# Designing a minibinder against RimI

The target is RimI from Bacteroidota, the acetylase of ribosomal protein S18. The sequence shown may cover just one domain.

Target sequence: MNTIKISRITIKDLLLLRKISIQTFTETFTATNSAENLAAYVQDKLNLEQLTFEISNPNSQFYIAYANDEAVGYIKLNFDDAQTERIAGNTLEVHRIYVSQAFHGKKIGQLLLDKALQIGKDSGVGSIWLGVWEENHKAIQFYTKNGFVIFDKHDFMMGNDKQTDLLMKLNI

Starting minibinder, 72 residues: MSLEEMTEEEKVQAEILGTLKKIIDKYKNDPKKKKFYKKMFEELYEIFSPKVKEIFKEPLEKLYKIFEELAK

Computed backbone of the complex, before any changes:
Amino acid sequence: MNTIKISRITIKDLLLLRKISIQTFTETFTATNSAENLAAYVQDKLNLEQLTFEISNPNSQFYIAYANDEAVGYIKLNFDDAQTERIAGNTLEVHRIYVSQAFHGKKIGQLLLDKALQIGKDSGVGSIWLGVWEENHKAIQFYTKNGFVIFDKHDFMMGNDKQTDLLMKLNI
Amino acid sequence: MSLEEMTEEEKVQAEILGTLKKIIDKYKNDPKKKKFYKKMFEELYEIFSPKVKEIFKEPLEKLYKIFEELAK
Repeated sequence: MNTIKISRITIKDLLLLRKISIQTFTETFTATNSAENLAAYVQDKLNLEQLTFEISNPNSQFYIAYANDEAVGYIKLNFDDAQTERIAGNTLEVHRIYVSQAFHGKKIGQLLLDKALQIGKDSGVGSIWLGVWEENHKAIQFYTKNGFVIFDKHDFMMGNDKQTDLLMKLNI
Repeated sequence: MSLEEMTEEEKVQAEILGTLKKIIDKYKNDPKKKKFYKKMFEELYEIFSPKVKEIFKEPLEKLYKIFEELAK
């Protein structure tokens, strides 16, 4: 059984962050999006400059899960003005949570979510929230099992396609 | 010092330095973030190769002084 370690990363880990971000995004969305839409997202949102700005925001935190020194998943957490929505109260956003496809079914997603919950408690926020694509039923079931409830929804763009995210929240 | 011998990793380090300048310009007047930026710069400097540190010595020293001032 692999030992899983979750560590906060900083600017010195930027190339590793870019690699795992592109890998997990591509794996997650390749079945439901054209290669053109995936490439455009990677070019626009996961390029070196964009990730440098994101990891250099003191209100965002990135963590990588390692299995025997291999990066196998990551989370991005947003505080305060780094959050993508205005949510009432003092909140923490789980903006990205991804696990390498080769490591699905090994509870790494649960470990990453547990880390986010601990960080939220240590930071004194009252709740943790996230957006999840309405058709991602497996993810919705995962968050529901962990006590998250749907409280809103919003649209987002994947290329030229408008999609709907559900906003889910857990009080802590 | 030979300019043509930068590795691909060193070329990426130079690109990161250019992005850091944009970050400074965006955040230079935000004193609440001063300690974070000083620590960030120190961590970034640690990963730069000796060649990148020498080639870009003056820009790096200038940035260090800016982040020192922000940390005051």

The target site is mostly helical. It combines hydrophobic I11, L14, L15, L48, F53 and P58 with polar T52, S56 and N57 and charged K12, R18 and E49.

All structures here are computed, so every effect on binding is a prediction, not a measurement. Each round makes replacements in the reference, the best binder so far.

## Round 1

What happens with E4→R and I23→W?

The variant is inferior by the score. In the starting binder, loop residue E4 has no steady target contact, while I23 in helix 1 rests against target F53. Tryptophan may be too bulky there, but the variant cannot be placed reliably.

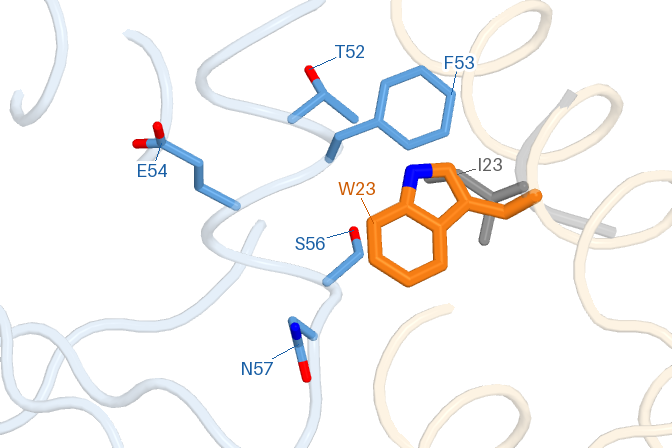
I23→W overlaid on the earlier pose near target T52, F53 and S56, with the old side chain gray, the new one orange and target residues blue. Only one of the repeated predictions is pictured each time, with dashes for its possible hydrogen bonds; only those that persist from model to model count as bonds in the text.

## Round 2

How do I16→Y and E43→K fare?

Binding is predicted to be weaker. Binder I16 in helix 1 meets target L14, and E43 in helix 2 hydrogen-bonds to target T10. The new arrangement is uncertain, but tyrosine could crowd the first contact and lysine could disrupt the second.

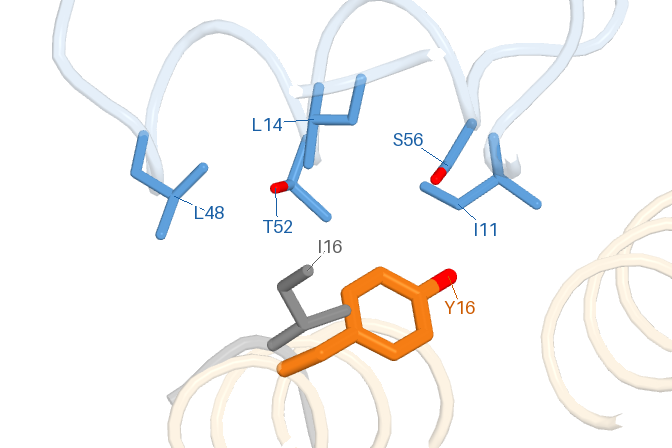
I16→Y overlaid on the earlier pose, near target I11, L14 and L48.

## Round 3

What about I16→V with I47→Q?

This pair is inferior by the score. Valine shortens the side chain facing target L14, while glutamine puts a polar group where helix 2 meets target K12. Either might loosen the packing, though no dependable model shows it.

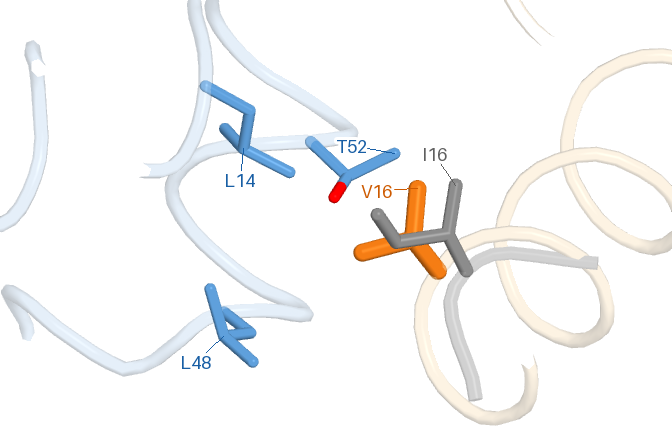
I16→V beside target L14, L48 and T52.

## Round 4

What follows from T19→Y, F36→Y and I47→V?

The design is predicted to bind more tightly and becomes the reference. In helix 1, T19 touches target E49, T52 and F53, whereas tyrosine lies against L48, E49 and T52. In helix 2, Y36 keeps the contacts with target S56, N57 and P58, and V47 stays on target K12. Binder K26 also gains target F53. The surfaces may fit more closely, but no single replacement can take the credit.

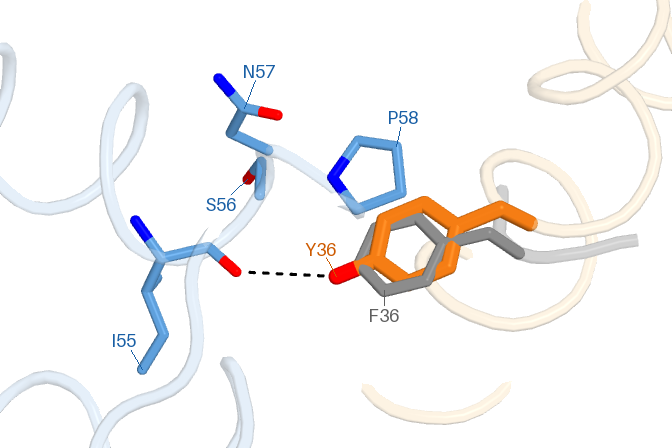
F36→Y beside target S56, N57 and P58.

## Round 5

Do V12→W and I23→P make a difference?

They leave the score about level, and the reference stays. In helix 1, tryptophan keeps valine's contacts with target L15 and L48, while proline keeps target F53 and adds S56. Binder Y27 and E43 gain packing against target N57 and T10, respectively. Proline's tendency to strain helices may offset these gains.

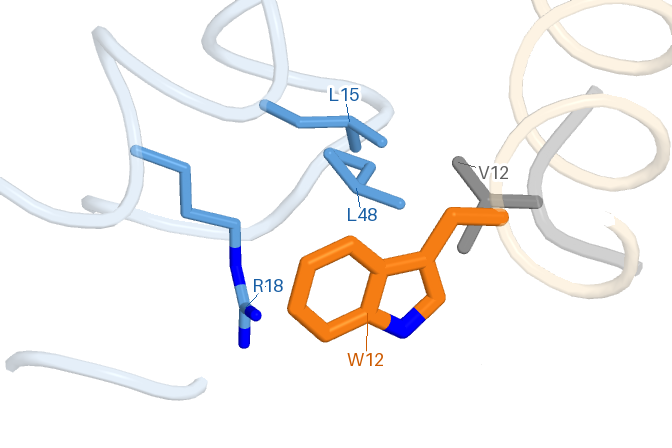
V12→W beside target L15, R18 and L48.

## Round 6

How does the binder respond to V12→I and E15→V?

It is predicted to bind more weakly. Both original helix 1 residues touch target L48, and V12 also meets target L15. Glutamate suits a helix better than valine does, which may matter, but the new contacts are unresolved.

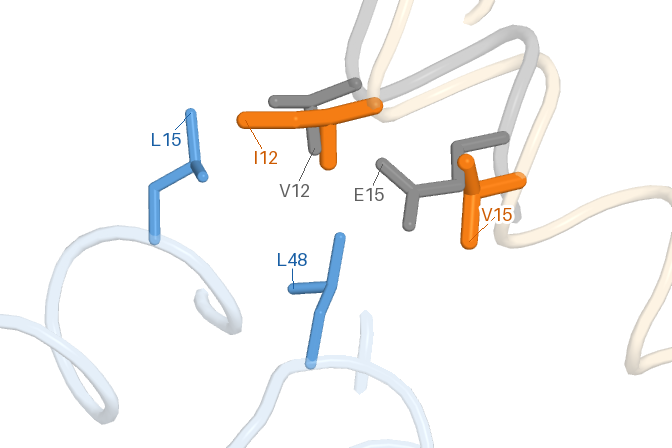
V12→I and E15→V near target L15 and L48.

## Round 7

What do Y19→R and Y27→L do?

They make the design far inferior by the score, with no trustworthy placement. Binder Y19 covers target L48, E49 and T52, while Y27, further along helix 1, only grazes target F53 and N57. Arginine could in principle pair with E49, but may pack poorly here.

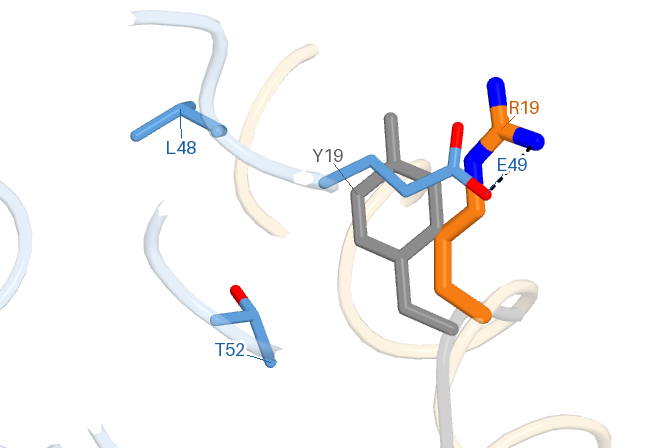
Y19→R beside target L48, E49 and T52.

## Round 8

Where do E9→W and Y19→F lead?

Predicted binding weakens. Binder E9 in helix 1 only brushes target L15, and tryptophan adds considerable bulk there. Phenylalanine removes the hydroxyl from the ring facing target L48, E49 and T52. Without a reliable complex, the cause stays open.

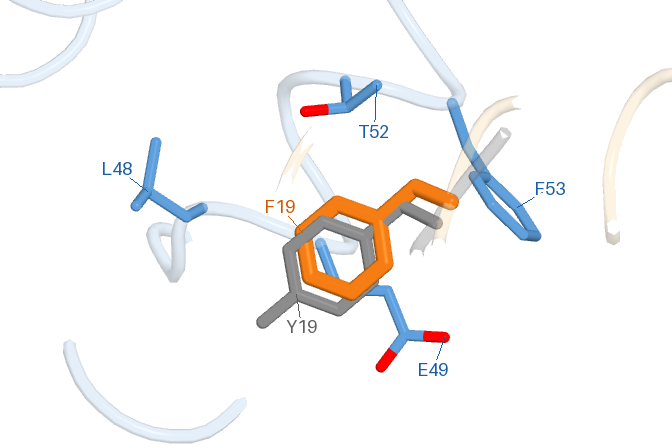
Y19→F near target L48, E49, T52 and F53.

## Round 9

What is the effect of Y36→S and L44→E?

Binding is predicted to be far weaker. In helix 2, Y36 lies across target S56, N57 and P58, and L44 meets target I11. Losing the ring and setting a charge beside a hydrophobic residue could both hurt, although the variant's position is uncertain.

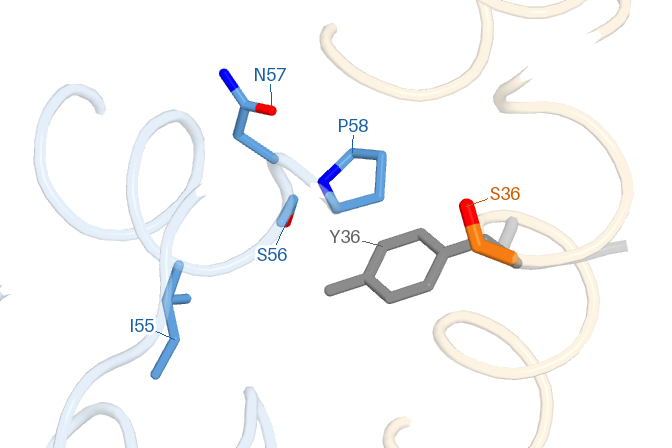
Y36→S overlaid on the earlier pose, near target S56, N57 and P58.

## Round 10

How do V12→I, Y19→H and V47→Q compare with the reference?

Together they are inferior by the score. Binder I12 keeps target L15 but loses L48, and H19 retains tyrosine's partners. Q47 still touches target K12 and adds a hydrogen bond to its backbone, while binder K26 loses target F53. The new bond apparently cannot make up for the lost packing.

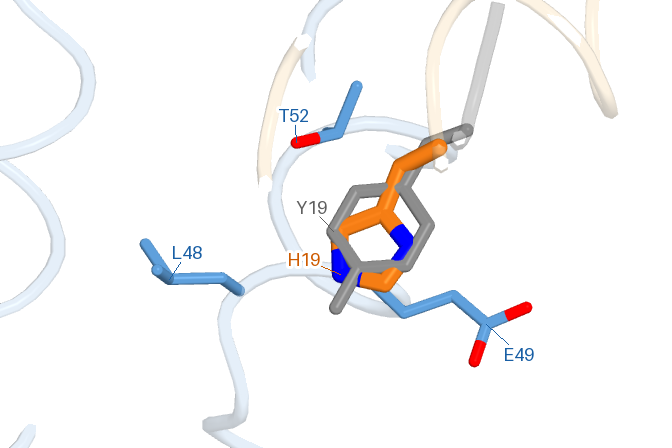
Y19→H beside target L48, E49 and T52.

## Round 11

What comes of E9→F, Y36→S and M40→G?

The score rates this variant far inferior, and its binding geometry is unclear. Binder E9 has little hold on target L15, but Y36 covers target S56 to P58, and M40 in helix 2 bridges target I11 and S56. Trimming both large side chains probably strips away packing, and glycine may also destabilize the helix.

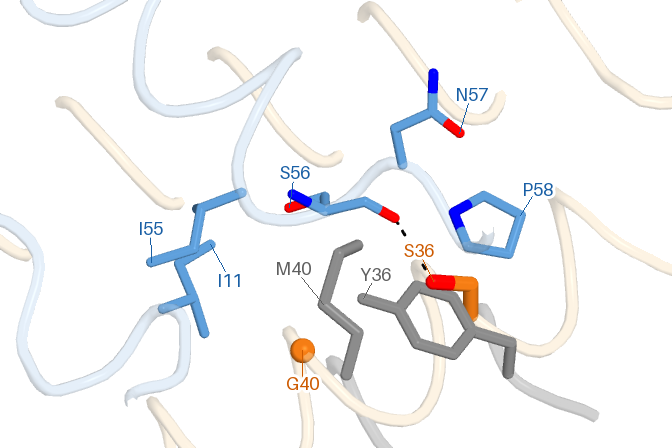
Y36→S and M40→G near target I11, S56, N57 and P58.

## Round 12

What if the replacements are I23→L and Y27→I?

The variant is expected to bind more weakly. Binder I23 sits against target F53, which Y27 skims along with target N57. Both new residues are hydrophobic, so shape may be the issue, but their contacts cannot be assigned.

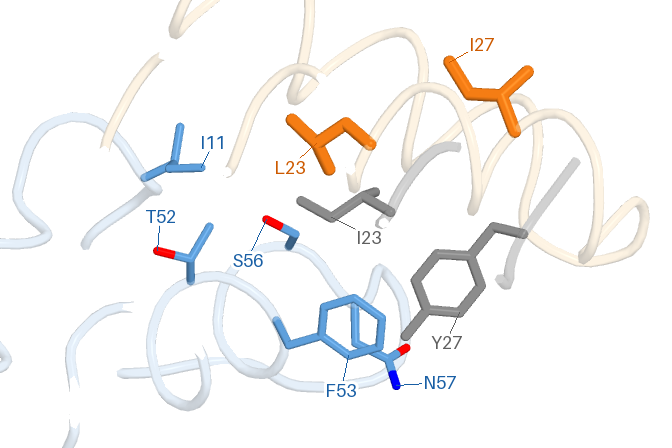
I23→L and Y27→I overlaid on the earlier pose, near target F53, S56 and N57.

## Round 13

How does Y27→F with Y36→L turn out?

It is inferior by the score, with no convincing placement. Binder position 27 keeps a ring, while position 36 loses the one facing target S56, N57 and P58. Leucine may cover that stretch less well than a flat aromatic side chain.

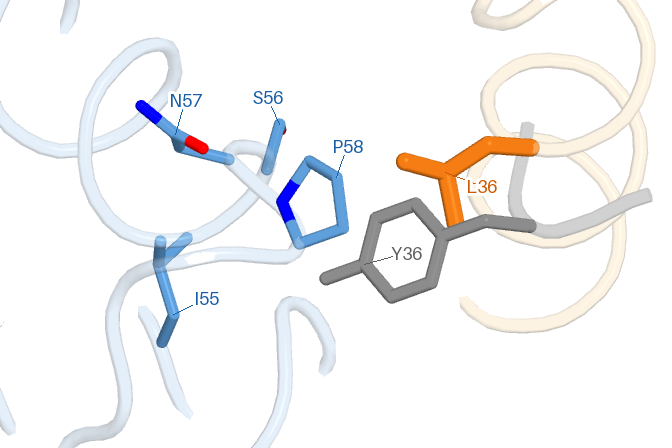
Y36→L beside target S56, N57 and P58.

## Round 14

What do Y19→W and Y27→T bring?

They weaken predicted binding. Tryptophan may fit awkwardly in tyrosine's place against target L48, E49 and T52, and threonine removes the ring near target F53 and N57. The modelled complex is too uncertain to settle the cause.

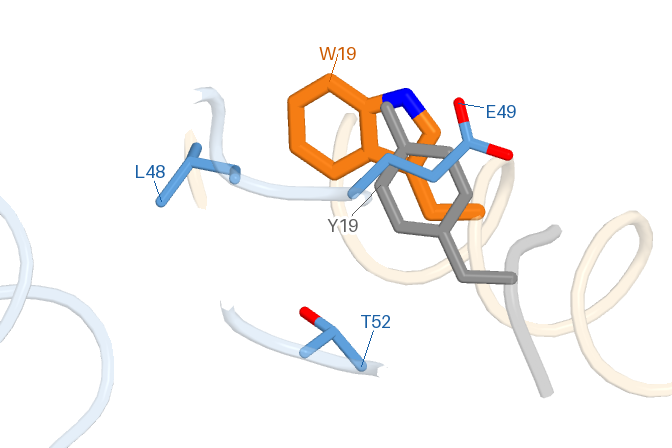
Y19→W beside target L48, E49 and T52.

## Round 15

How do V12→L and Y64→K fare?

The pair is superior by the score, and both are carried forward. Like valine, binder L12 meets target L15 and L48. Binder I16 gains target I11 and L15, and binder L20 gains I11, while K26 and K33 lose target F53 and P58, respectively. Position 64 in helix 3 has no steady contact before or after. Leucine may reseat helix 1, though its effect is not isolated.

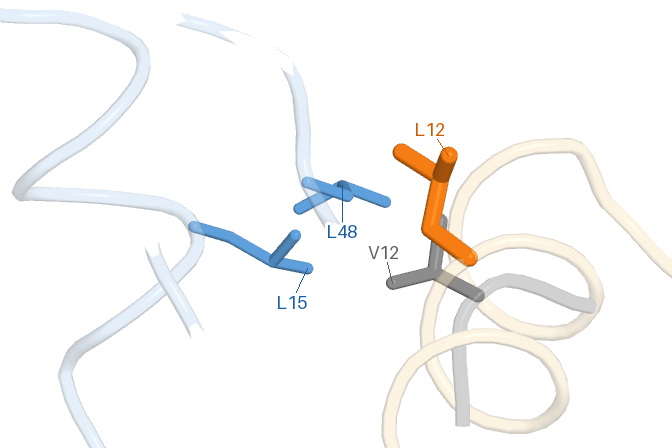
V12→L beside target L15 and L48.

## Round 16

What happens with K35→E and I66→E?

Predicted binding tightens, making this the new reference. Neither position, in helices 2 and 3 respectively, holds a target contact in either design. Elsewhere, binder K22 and K26 gain target F53 and binder K33 regains target P58, while the contacts just gained by I16 and L20 disappear. The effect may be indirect, as the contacts offer no clear explanation.

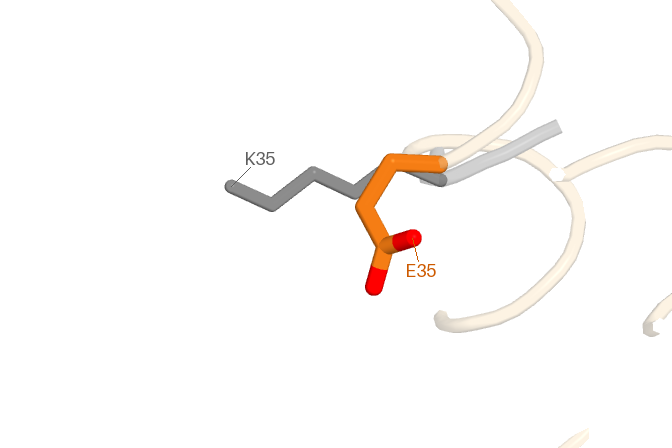
K35→E, with no target residue near enough to be drawn.

## Round 17

What about Y19→V with F48→L?

This design is superior by the score and becomes the reference. Valine keeps tyrosine's contacts with target L48, E49 and T52, so these need no ring. The binder's own position 48, in a loop, makes no lasting contact either way. Binder L12, Q13 and K22 gain target R18, L15 and E49, respectively, while binder E9, E15 and I16 lose target L15, L48 and L14. The smaller valine may let helix 1 settle differently, but either replacement could contribute.

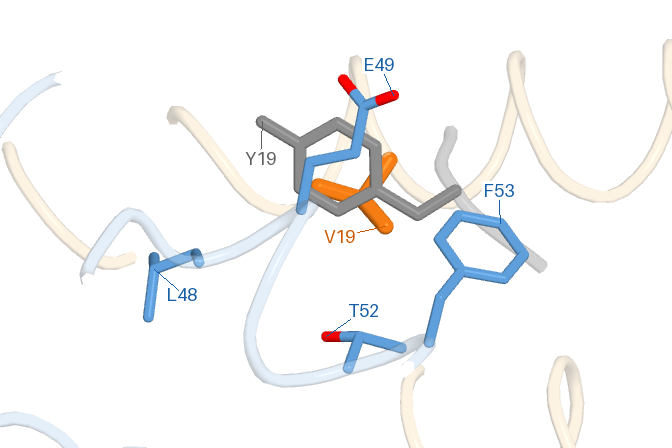
Y19→V near target L48, E49, T52 and F53.

## Round 18

What is the effect of K22→T and I23→W?

The variant is predicted to bind far more weakly and cannot be positioned with confidence. In helix 1, K22 spans target E49 and F53, and I23 also meets F53. Threonine lacks lysine's reach and charge, and tryptophan may crowd F53, consistent with round 1.

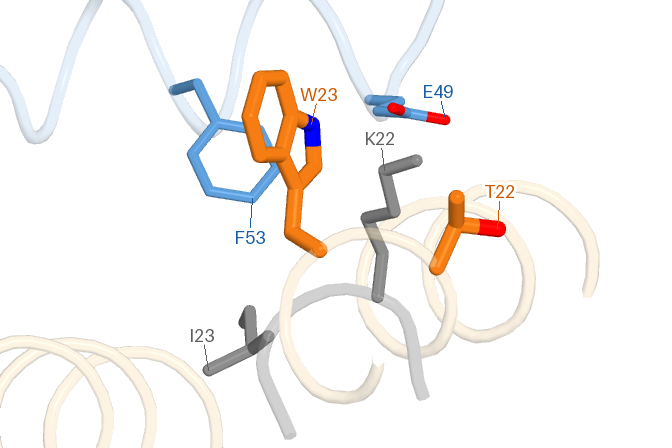
K22→T and I23→W overlaid on the earlier pose, near target E49 and F53.

## What does this target want from a binder?

The best design comes from round 17 and is far superior to the start by the score, with a confidently predicted interface. It carries V12→L, T19→V, K35→E, F36→Y, I47→V, F48→L, Y64→K and I66→E.

Final sequence: MSLEEMTEEEKLQAEILGVLKKIIDKYKNDPKKKEYYKKMFEELYEVLSPKVKEIFKEPLEKLKKEFEELAK

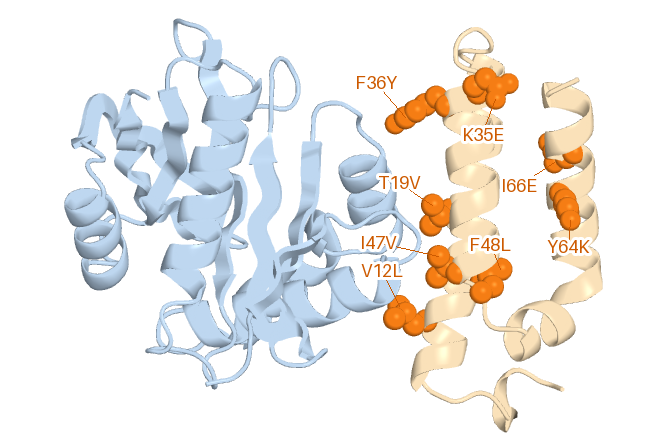
The final complex, with the target pale blue, the binder pale orange and side chains that differ from the start as orange spheres.

On helix 1, the predictions favor moderately sized hydrophobic side chains: L12 against target R18 and L48, V19 against target L48, E49 and T52, and I23 against target F53. Long polar side chains flank them, with Q13 on target L15, K22 on target E49 and F53, and K26 on F53.

On helix 2, they favor an aromatic residue at position 36, where tyrosine also hydrogen-bonds to the backbone of target S56. Hydrophobic M40, L44 and V47 join E43 around target I11. M40 also reaches target T52, F53 and S56, and V47 reaches target K12 and L15.

Since replacements always come in groups, the warnings are tentative. The largest predicted losses accompany serine at binder position 36 together with glycine at 40 or glutamate at 44, arginine at 19 with leucine at 27, and threonine at 22 with tryptophan at 23. The predictions favor avoiding these and preserving close hydrophobic packing along both helices.